The target is an isoprenylcysteine carboxylmethyltransferase family protein from Streptomyces.

Target sequence: MNRTARRRRPLTRVTAAATATHAFFELAAGVGMPLASLLGPFTAASAWAVGTATAWRAGGTWPSRDDPAFAVLNGVSLAAVIAHLTGWPRRRTRLGLPWLTDCEGLGPRLMPYYNPILYVSGTAAVAALLLENESAPRRLPLLAPALVPLLVAAQRAEHRRLKAIAAARPGWWNRRLVEAGHFARHHG

Starting binder sequence: SDDEELEKLIKKFFKALLDYFDSVDDLAEHVLDGDHKKTKKAAKEAAKNFKKVLKAMEKIHDFLHQ

Folding the sequences together gives this model.
């Protein structure tokens, strides 16, 4: 393999696009989005859009010597999907696969849309690690699944912060978290 | 149906996201080529496409909260 040649990585690019889509789906649903508890909705959305556009271009243009960076990207993306699927309420499909029944305040009605986005990201990440990151050390992406408990904790901590922000400073970007709190108080 | 409309809006968002990615690719090429006129034009196109991403997201938000 020529380590200086440009490399096309279509599966890594799908991982970036699907990961961005999941984050923006959360924002659109009114449950905030990753990083919004720290940066606010506009800065977080901008960071996601710019960061994933950068990953998209780099994944399609950078030489194979940079595969380790994309193995880290794909490994962390996969670990984040696993963290969602293991850290939140779920059922099993006919094939034995976990299928979220609720996540991050999205509610059960959004799960038929949210689960496919996660599965596209996770399967693209697995395929990319197998087919597109060949010059990365073979054990490098295995460290990312070790991060799953930390990612579950981080997702739960951010969800708690987002709920606190929704209670104190409600807005269009966190309104589903406000409505969920109101419903629970009236019916709980 | 409401399910068909939400699926349609999500697909439109995904397309807008990919259009934005393509315009960022175009911007990067013109920056690397040193073509200042094309760079300025591509930056405006990328900004326009980012606004379309945000608008597509807002349509999903409005649908989910109507």
């Amino acid at each position: 393999m020529n380590r200086t040649a440009r490399r096309r990585r279509p599966l890594t690019r799908v991982t970036a696009a699907a990961t961005a889509t999941h984050a923006f789906f959360e924002l659109a649903a009114g449950v905030g989005m990753p990083l919004a508890s720290l940066l606010g909705p506009f800065t977080a959305a901008s960071a996601w859009a710019v960061g994933t556009a950068t990953a998209w271009r780099a994944g399609g243009t950078w030489p194979s010597r940079d595969d380790p960076a994309f193995a880290v990207l794909n490994g962390v993306s996969l670990a984040a999907v696993i963290a969602h699927l293991t850290g939140w309420p779920r059922r099993r499909t006919r094939l034995g696969l976990p299928w979220l029944t609720d996540c991050e305040g999205l509610g059960p009605r959004l799960m038929p849309y949210y689960n496919p986005i996660l599965y596209v990201s996770g399967t693209a990440a697995v395929a990319a690690l197998l087919l597109e990151n060949e010059s990365a050390p073979r054990r490098l992406p295995l460290l990312a699944p070790a991060l799953v408990p930390l990612l579950v904790a981080a997702q739960r901590a951010e969800h708690r912060r987002l709920k606190a922000i929704a209670a104190a400073r409600p807005g269009w970007w966190n309104r589903r978290l406000v409505e969920a709190g109101h419903f629970a108080r009236h019916h709980g | 149906s409401d399910d068909e409309e939400l699926e349609k809006l999500i697909k439109k968002f995904f397309k807008a996201l990919l259009d934005y990615f393509d315009s960022v690719d175009d911007l990067a090429e013109h920056v690397l080529d040193g073509d200042h006129k094309k760079t300025k034009k591509a930056a405006k196109e990328a900004a326009k496409n980012f606004k379309k991403v945000l608008k597509a997201m807002e349509k999903i938000h409005d649908f989910l909260h109507q």

The structures here are modeled, so every effect on binding is a prediction rather than a measurement.

## Step 1: H61N

Problem: Is the H61N variant, changed in the binder's second helix, predicted to bind worse than the starting design?

Solution: No, it is far better. Histidine packs on target A28 and W172 and hydrogen-bonds to the W172 backbone. Asparagine bonds to both backbones and to target R175, suggesting that a compact amide suits these polar groups. Along the first helix, binder F13 and F14 find new packing, while D3, F14 and L17 lose contacts. The H61N variant becomes the baseline.

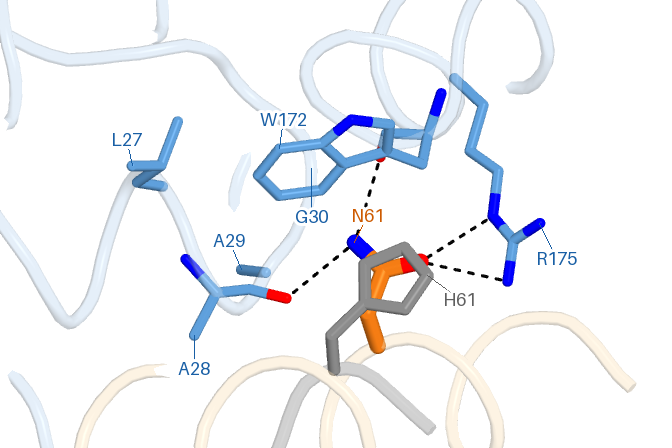
H61N near target A28, W172 and R175, with the old side chain gray, the new one orange and the target's residues blue. These views use one predicted model apiece and draw its polar contacts as dashes; the text goes by what most predictions agree on, which may be fewer bonds.

## Step 2: E7L

Problem: Would E7L, in the first helix, improve the binder's predicted binding?

Solution: Probably not; it looks far worse. Both glutamate and leucine pack on target Y113, so the local contact does not explain the drop. Farther away, binder F21 loses contacts with target A20 and W56, and binder H65 loses a hydrogen bond to target R176. The baseline stands.

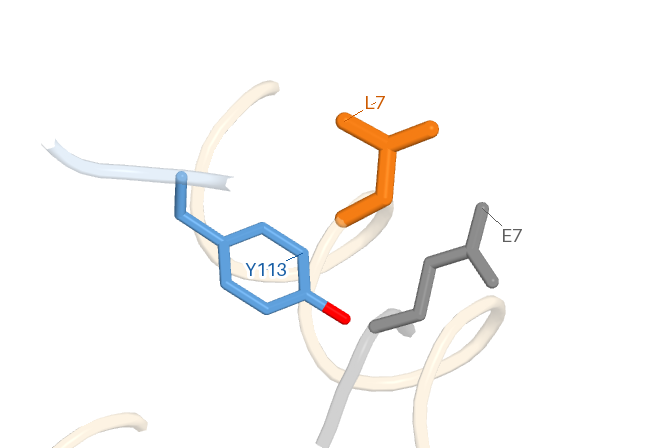
E7L beside target Y113.

## Step 3: D3E

Problem: Is predicted binding better after D3E, near the binder's N-terminus, or not?

Solution: Not better; it is far worse. Aspartate forms a salt bridge with target R109, whereas the glutamate variant cannot be placed reliably on the target. The charge is the same, so the extra length may be the trouble. We keep D3.

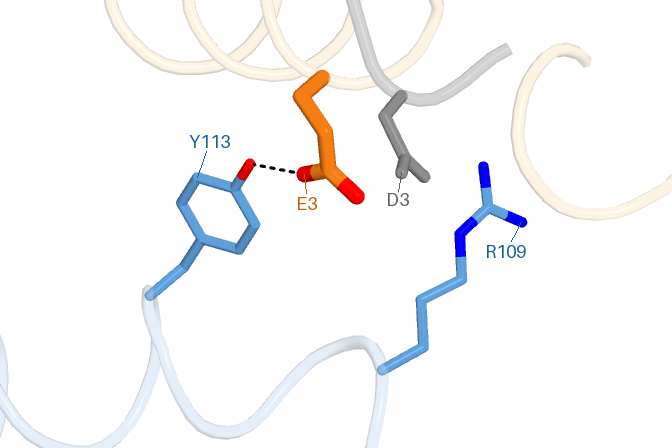
D3E near target R109 and Y113.

## Step 4: A28N

Problem: Is A28N, late in the binder's first helix, expected to bind worse than the baseline?

Solution: No, it is about equivalent. Alanine rests against target R57, and asparagine adds a hydrogen bond to that contact. The bond may merely replace one that water would supply. Alanine stays.

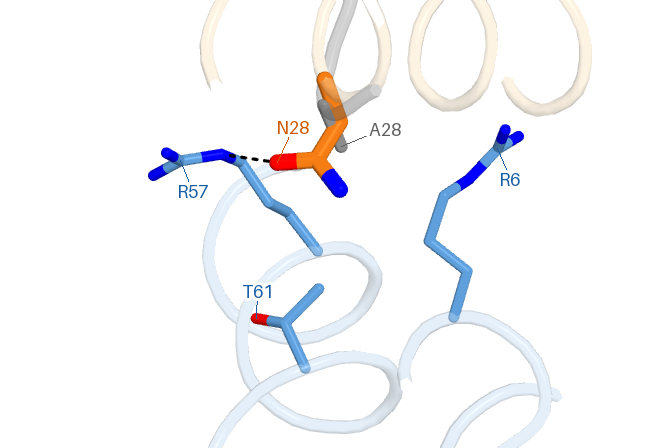
A28N near target R6, R57 and T61.

## Step 5: F21Y

Problem: Would F21Y, in the first helix, make the modeled binder better?

Solution: Probably not; it looks worse. Phenylalanine packs among target A17, A20, T52 and W56. Tyrosine gains hydrogen bonds to target T21 and the A17 backbone, but loses the A20 contact and a backbone bond to W56. Binder H65 also lets go of target R176. This largely nonpolar site seems to prefer a plain ring, and F21 remains.

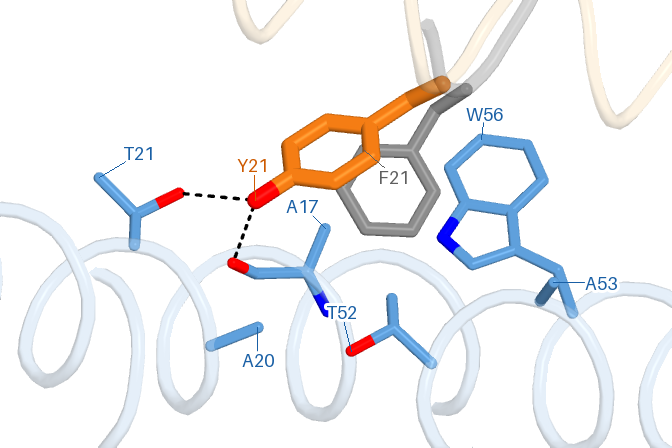
F21Y among target A17, A20, T21, T52 and W56.

## Step 6: D25F

Problem: Does computed binding improve after D25F, one helical turn farther along the binder, or not?

Solution: It does not; it is far worse. Aspartate makes a salt bridge with target R13 and a hydrogen bond to target W56. Phenylalanine only packs, against target W56 and G60, and binder F50 loses touch with target F24. Nonpolar contact apparently cannot repay the lost charge pairing. We keep D25.

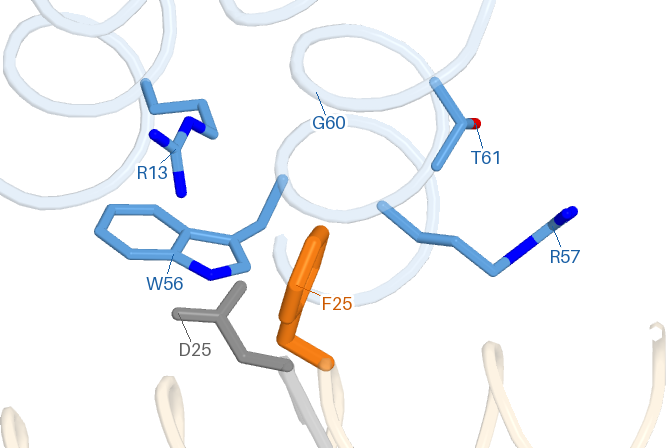
D25F near target R13, W56 and G60.

## Step 7: F13L

Problem: Is the F13L variant, changed in the first helix, predicted to bind worse than the baseline?

Solution: No, it is better. Phenylalanine touches target T21, F24 and F25, while leucine keeps only F24. Binder D3 now hydrogen-bonds to target Y113, and binder L17 reaches target F24, although binder E7, F14 and Y20 lose contacts. The smaller side chain may let the helix settle more comfortably. F13L joins the baseline.

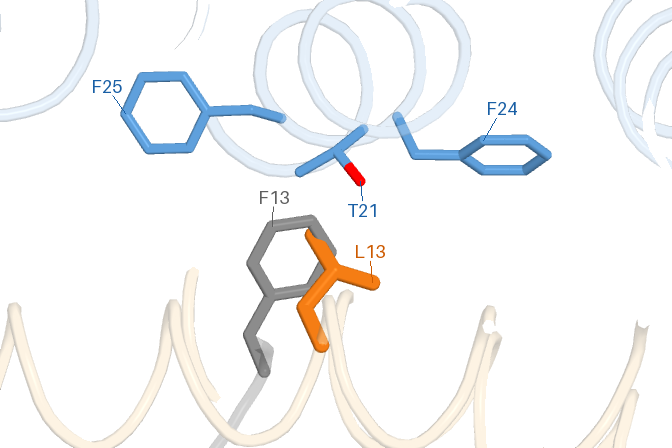
F13L beside target T21, F24 and F25.

## Step 8: F21E+E29D

Problem: Would F21E+E29D, both in the binder's first helix, improve predicted binding?

Solution: Probably not; it looks far worse. In the baseline, F21 packs on target A17, T52, A53 and W56, and E29 forms salt bridges with target R6 and R57. The variant has no dependable bound arrangement. A charge in the ring's nonpolar site is a plausible cause, but this step cannot separate the changes. Neither is kept.

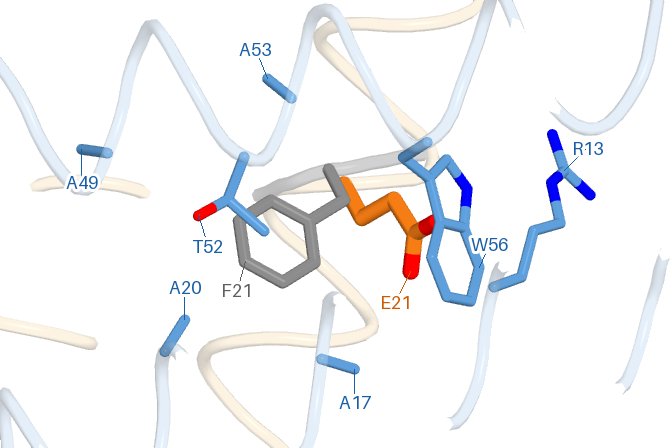
F21E, with the variant laid onto the earlier pose, near target A17, T52, A53 and W56.

## Step 9: D3N

Problem: Is modeled binding better after D3N, at the start of the binder's first helix, or not?

Solution: Not better; it is worse. Aspartate hydrogen-bonds to target Y113 through both backbone and side chain, while the similarly sized, neutral asparagine keeps only the backbone bond. Together with D3E, this suggests that both charge and length matter here. D3 stays.

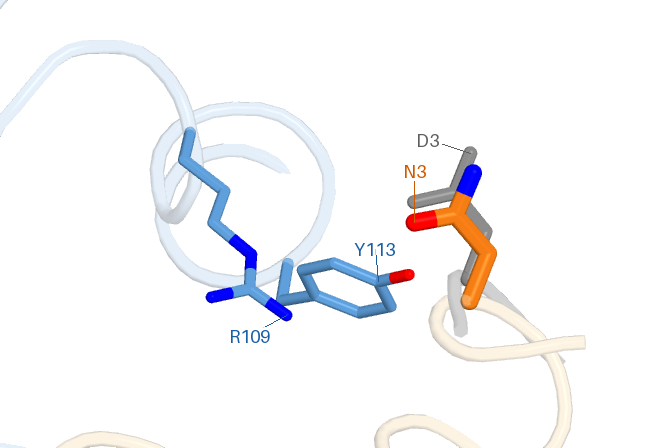
D3N near target R109 and Y113.

## Step 10: D22Y

Problem: Is D22Y, in the binder's first helix, expected to bind worse than the baseline?

Solution: No, it is about equivalent. Aspartate's hydrogen bond to target W56 gives way to tyrosine packing on the same residue, and binder D3 loses a bond to target Y113. Tryptophan offers both an NH group and a broad ring, which may explain why either partner serves. The baseline is unchanged.

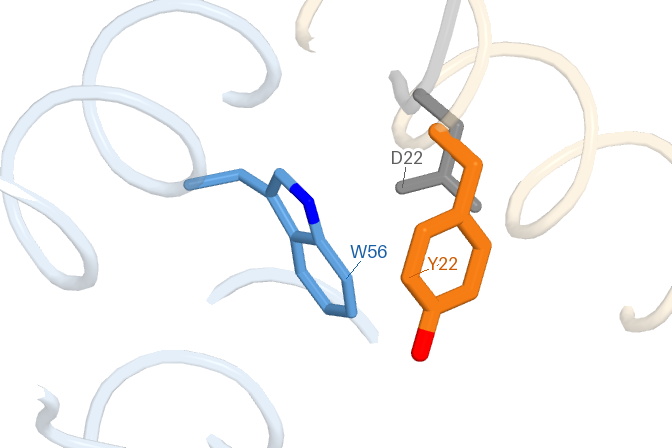
D22Y beside target W56.

## Step 11: E7L+F14A

Problem: Would E7L+F14A, both in the first helix, make the binder better in the model?

Solution: Probably, yes. Binder E7 now only grazes target Y113, and leucine packs against that ring. Binder F14 packs on target T21, which alanine hardly reaches. Elsewhere, binder D25 gains a salt bridge with target R7, and binder E29 loses one with target R6.

Removing a bulky ring may ease the fit, but F14A is not tested alone, and E7L fared far worse by itself on an earlier baseline. The credit belongs to the pair, and both changes go forward.

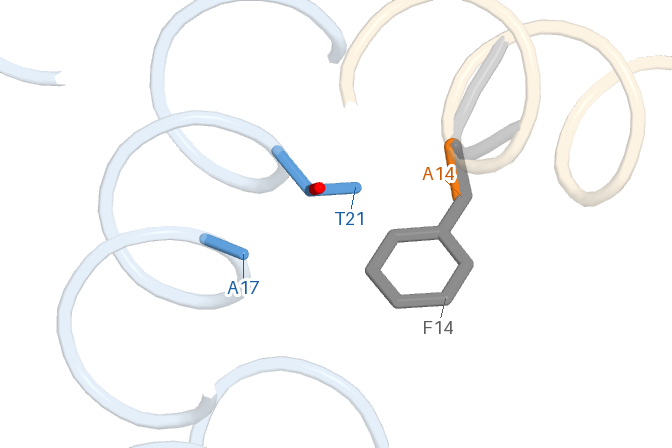
F14A near target A17 and T21.

## Step 12: I60E

Problem: Is predicted binding better after I60E, in the binder's second helix, or not?

Solution: No, it is far worse. Isoleucine packs on target A28, and with glutamate the model finds no convincing placement. Alanine's methyl group offers nothing to offset a charge, so the site probably needs a nonpolar partner. We keep I60.

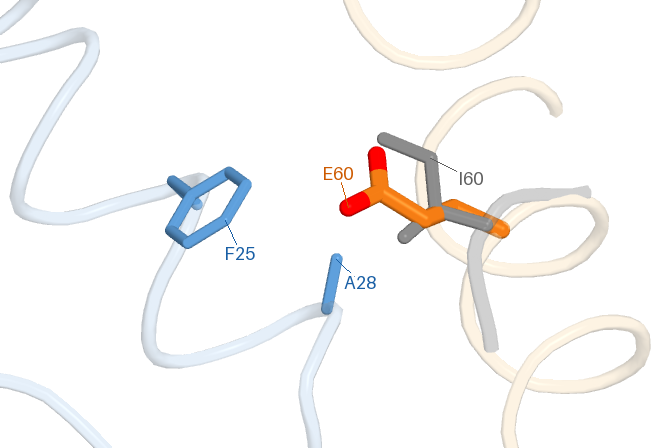
I60E near target F25 and A28.

## Step 13: Y20F

Problem: Is the Y20F variant, changed in the binder's first helix, predicted to bind worse than the baseline?

Solution: No, it is about the same. Either ring packs on target A49, so the hydroxyl appears dispensable. Y20 remains in the baseline.

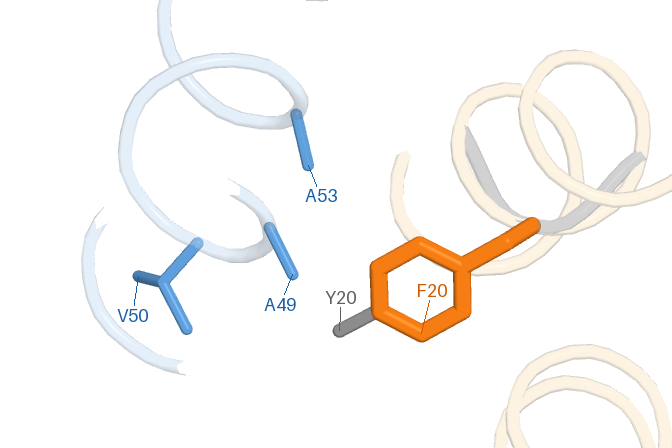
Y20F near target A49, V50 and A53.

## Step 14: L6F+L13A

Problem: Would L6F+L13A, both in the binder's first helix, strengthen computed binding?

Solution: Probably not; it looks far worse. Binder L6 and L13 pack on target Y113 and F24, respectively. The variant sits differently, with F6 against target L95, L97 and Y119, and A13 just brushing target V120. Added bulk, lost packing or both could displace it. Both leucines stay.

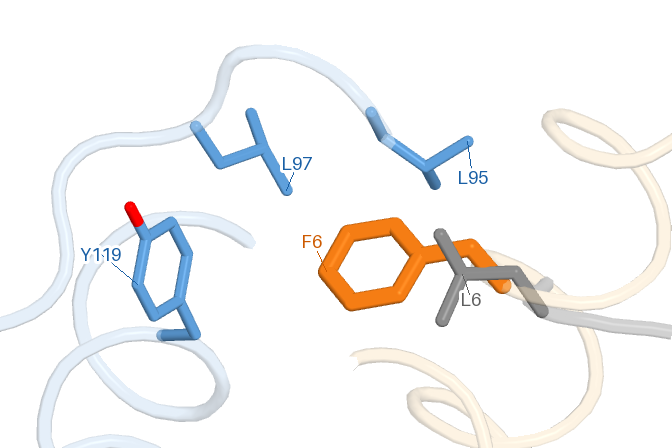
L6F, with the old binder laid onto the new pose, near target L95, L97 and Y119.

## Step 15: L17Y

Problem: Does modeled binding improve after L17Y, midway along the binder's first helix, or not?

Solution: It does not; it is far worse. Leucine fits against target T21 and F24, while the tyrosine variant has no well-defined position on the target. A larger ring with a polar tip may not fit between the helices. We keep L17.

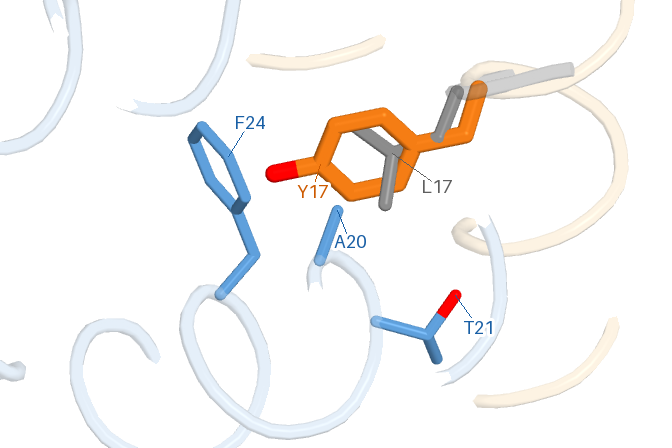
L17Y, with the variant laid onto the earlier pose, near target A20, T21 and F24.

## Step 16: L54M

Problem: Is L54M, in the binder's second helix, expected to bind worse than the baseline?

Solution: No, it is about equivalent. Leucine has no lasting contact with the target, and methionine only skims target F42. A conservative swap at the interface's margin seems to matter little. L54 stays.

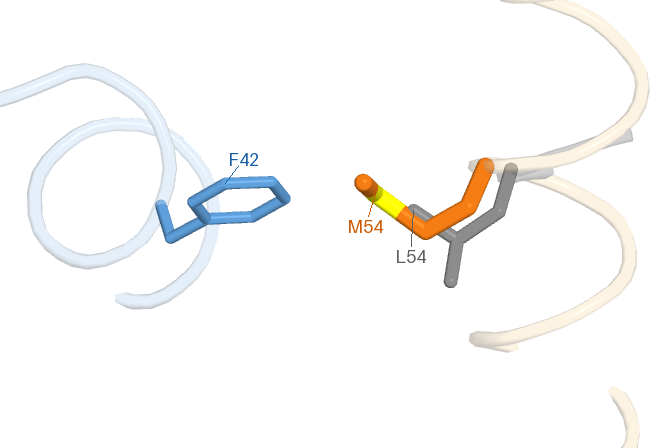
L54M near target F42.

## Step 17: Y20I+N61L

Problem: Would Y20I+N61L, one change in each binder helix, improve predicted binding?

Solution: Probably not; it looks far worse. Y20 packs on target A49, and N61 hydrogen-bonds to target R175 and the backbones of target A28 and W172. The variant cannot be positioned with confidence. Leucine's side chain makes no hydrogen bonds, but losing the ring at position 20 may also contribute. Neither change is kept.

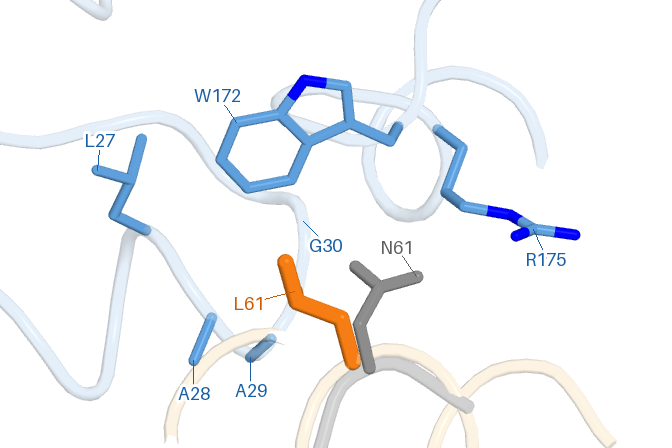
N61L, with the variant laid onto the earlier pose, near target A28, W172 and R175.

## Step 18: E29D

Problem: Is predicted binding better after E29D alone, late in the binder's first helix, or not?

Solution: Not better; it is essentially unchanged. Glutamate pairs with target R57, and aspartate adds salt bridges to target R3 and R7. Extra bridges to flexible arginines may be worth little. The result points toward F21E as the problem in step 8, though the baseline has since changed. E29 stays.

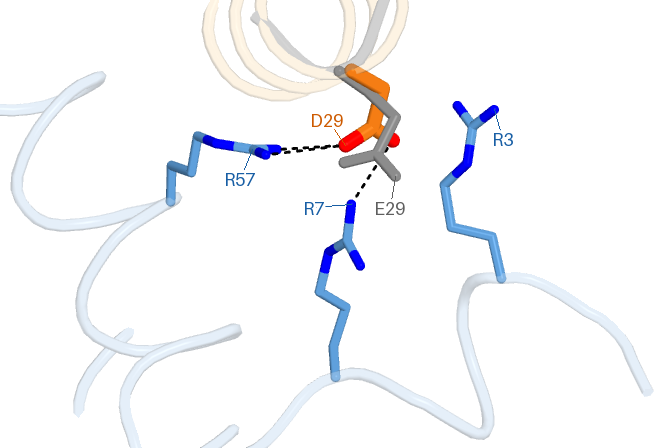
E29D among target R3, R7 and R57.

## What the target wants

The best design carries E7L+F13L+F14A+H61N. It is predicted to bind far better than the start, with a confidently modeled interface.

Final binder sequence: SDDEELLKLIKKLAKALLDYFDSVDDLAEHVLDGDHKKTKKAAKEAAKNFKKVLKAMEKINDFLHQ

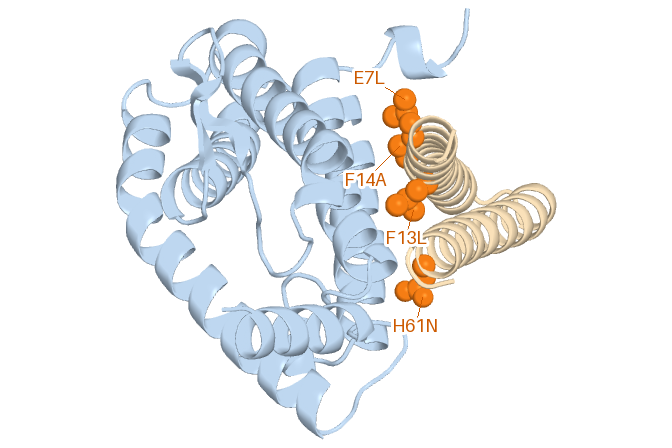
The final complex, with the target pale blue, the binder pale orange and the side chains that differ from the start as orange spheres.

The predictions favor a nonpolar face of moderate bulk. Binder L6, L7 and I10 cover target Y113, while binder L13 and L17 meet target F24. Leucine beats phenylalanine at position 13 and tyrosine at 17, and L7 is favored together with a small A14. Binder position 21 prefers phenylalanine against target A17, T52, A53 and W56, and position 60 suits a hydrophobic side chain against target A28.

Around that face, the models favor particular polar groups: aspartate at binder position 3 for target R109 and Y113, aspartate at 25 for target R7, R13 and R57, and asparagine at 61 for target R175 and the nearby backbone. Binder positions 22, 28, 29 and 54 tolerate the alternatives tried, and position 20 accepts either tyrosine or phenylalanine.

The predictions argue against placing polar or charged groups in the nonpolar face, crowding it with larger rings, or giving up the aspartates at binder positions 3 and 25. Added contacts alone do not reliably improve modeled binding.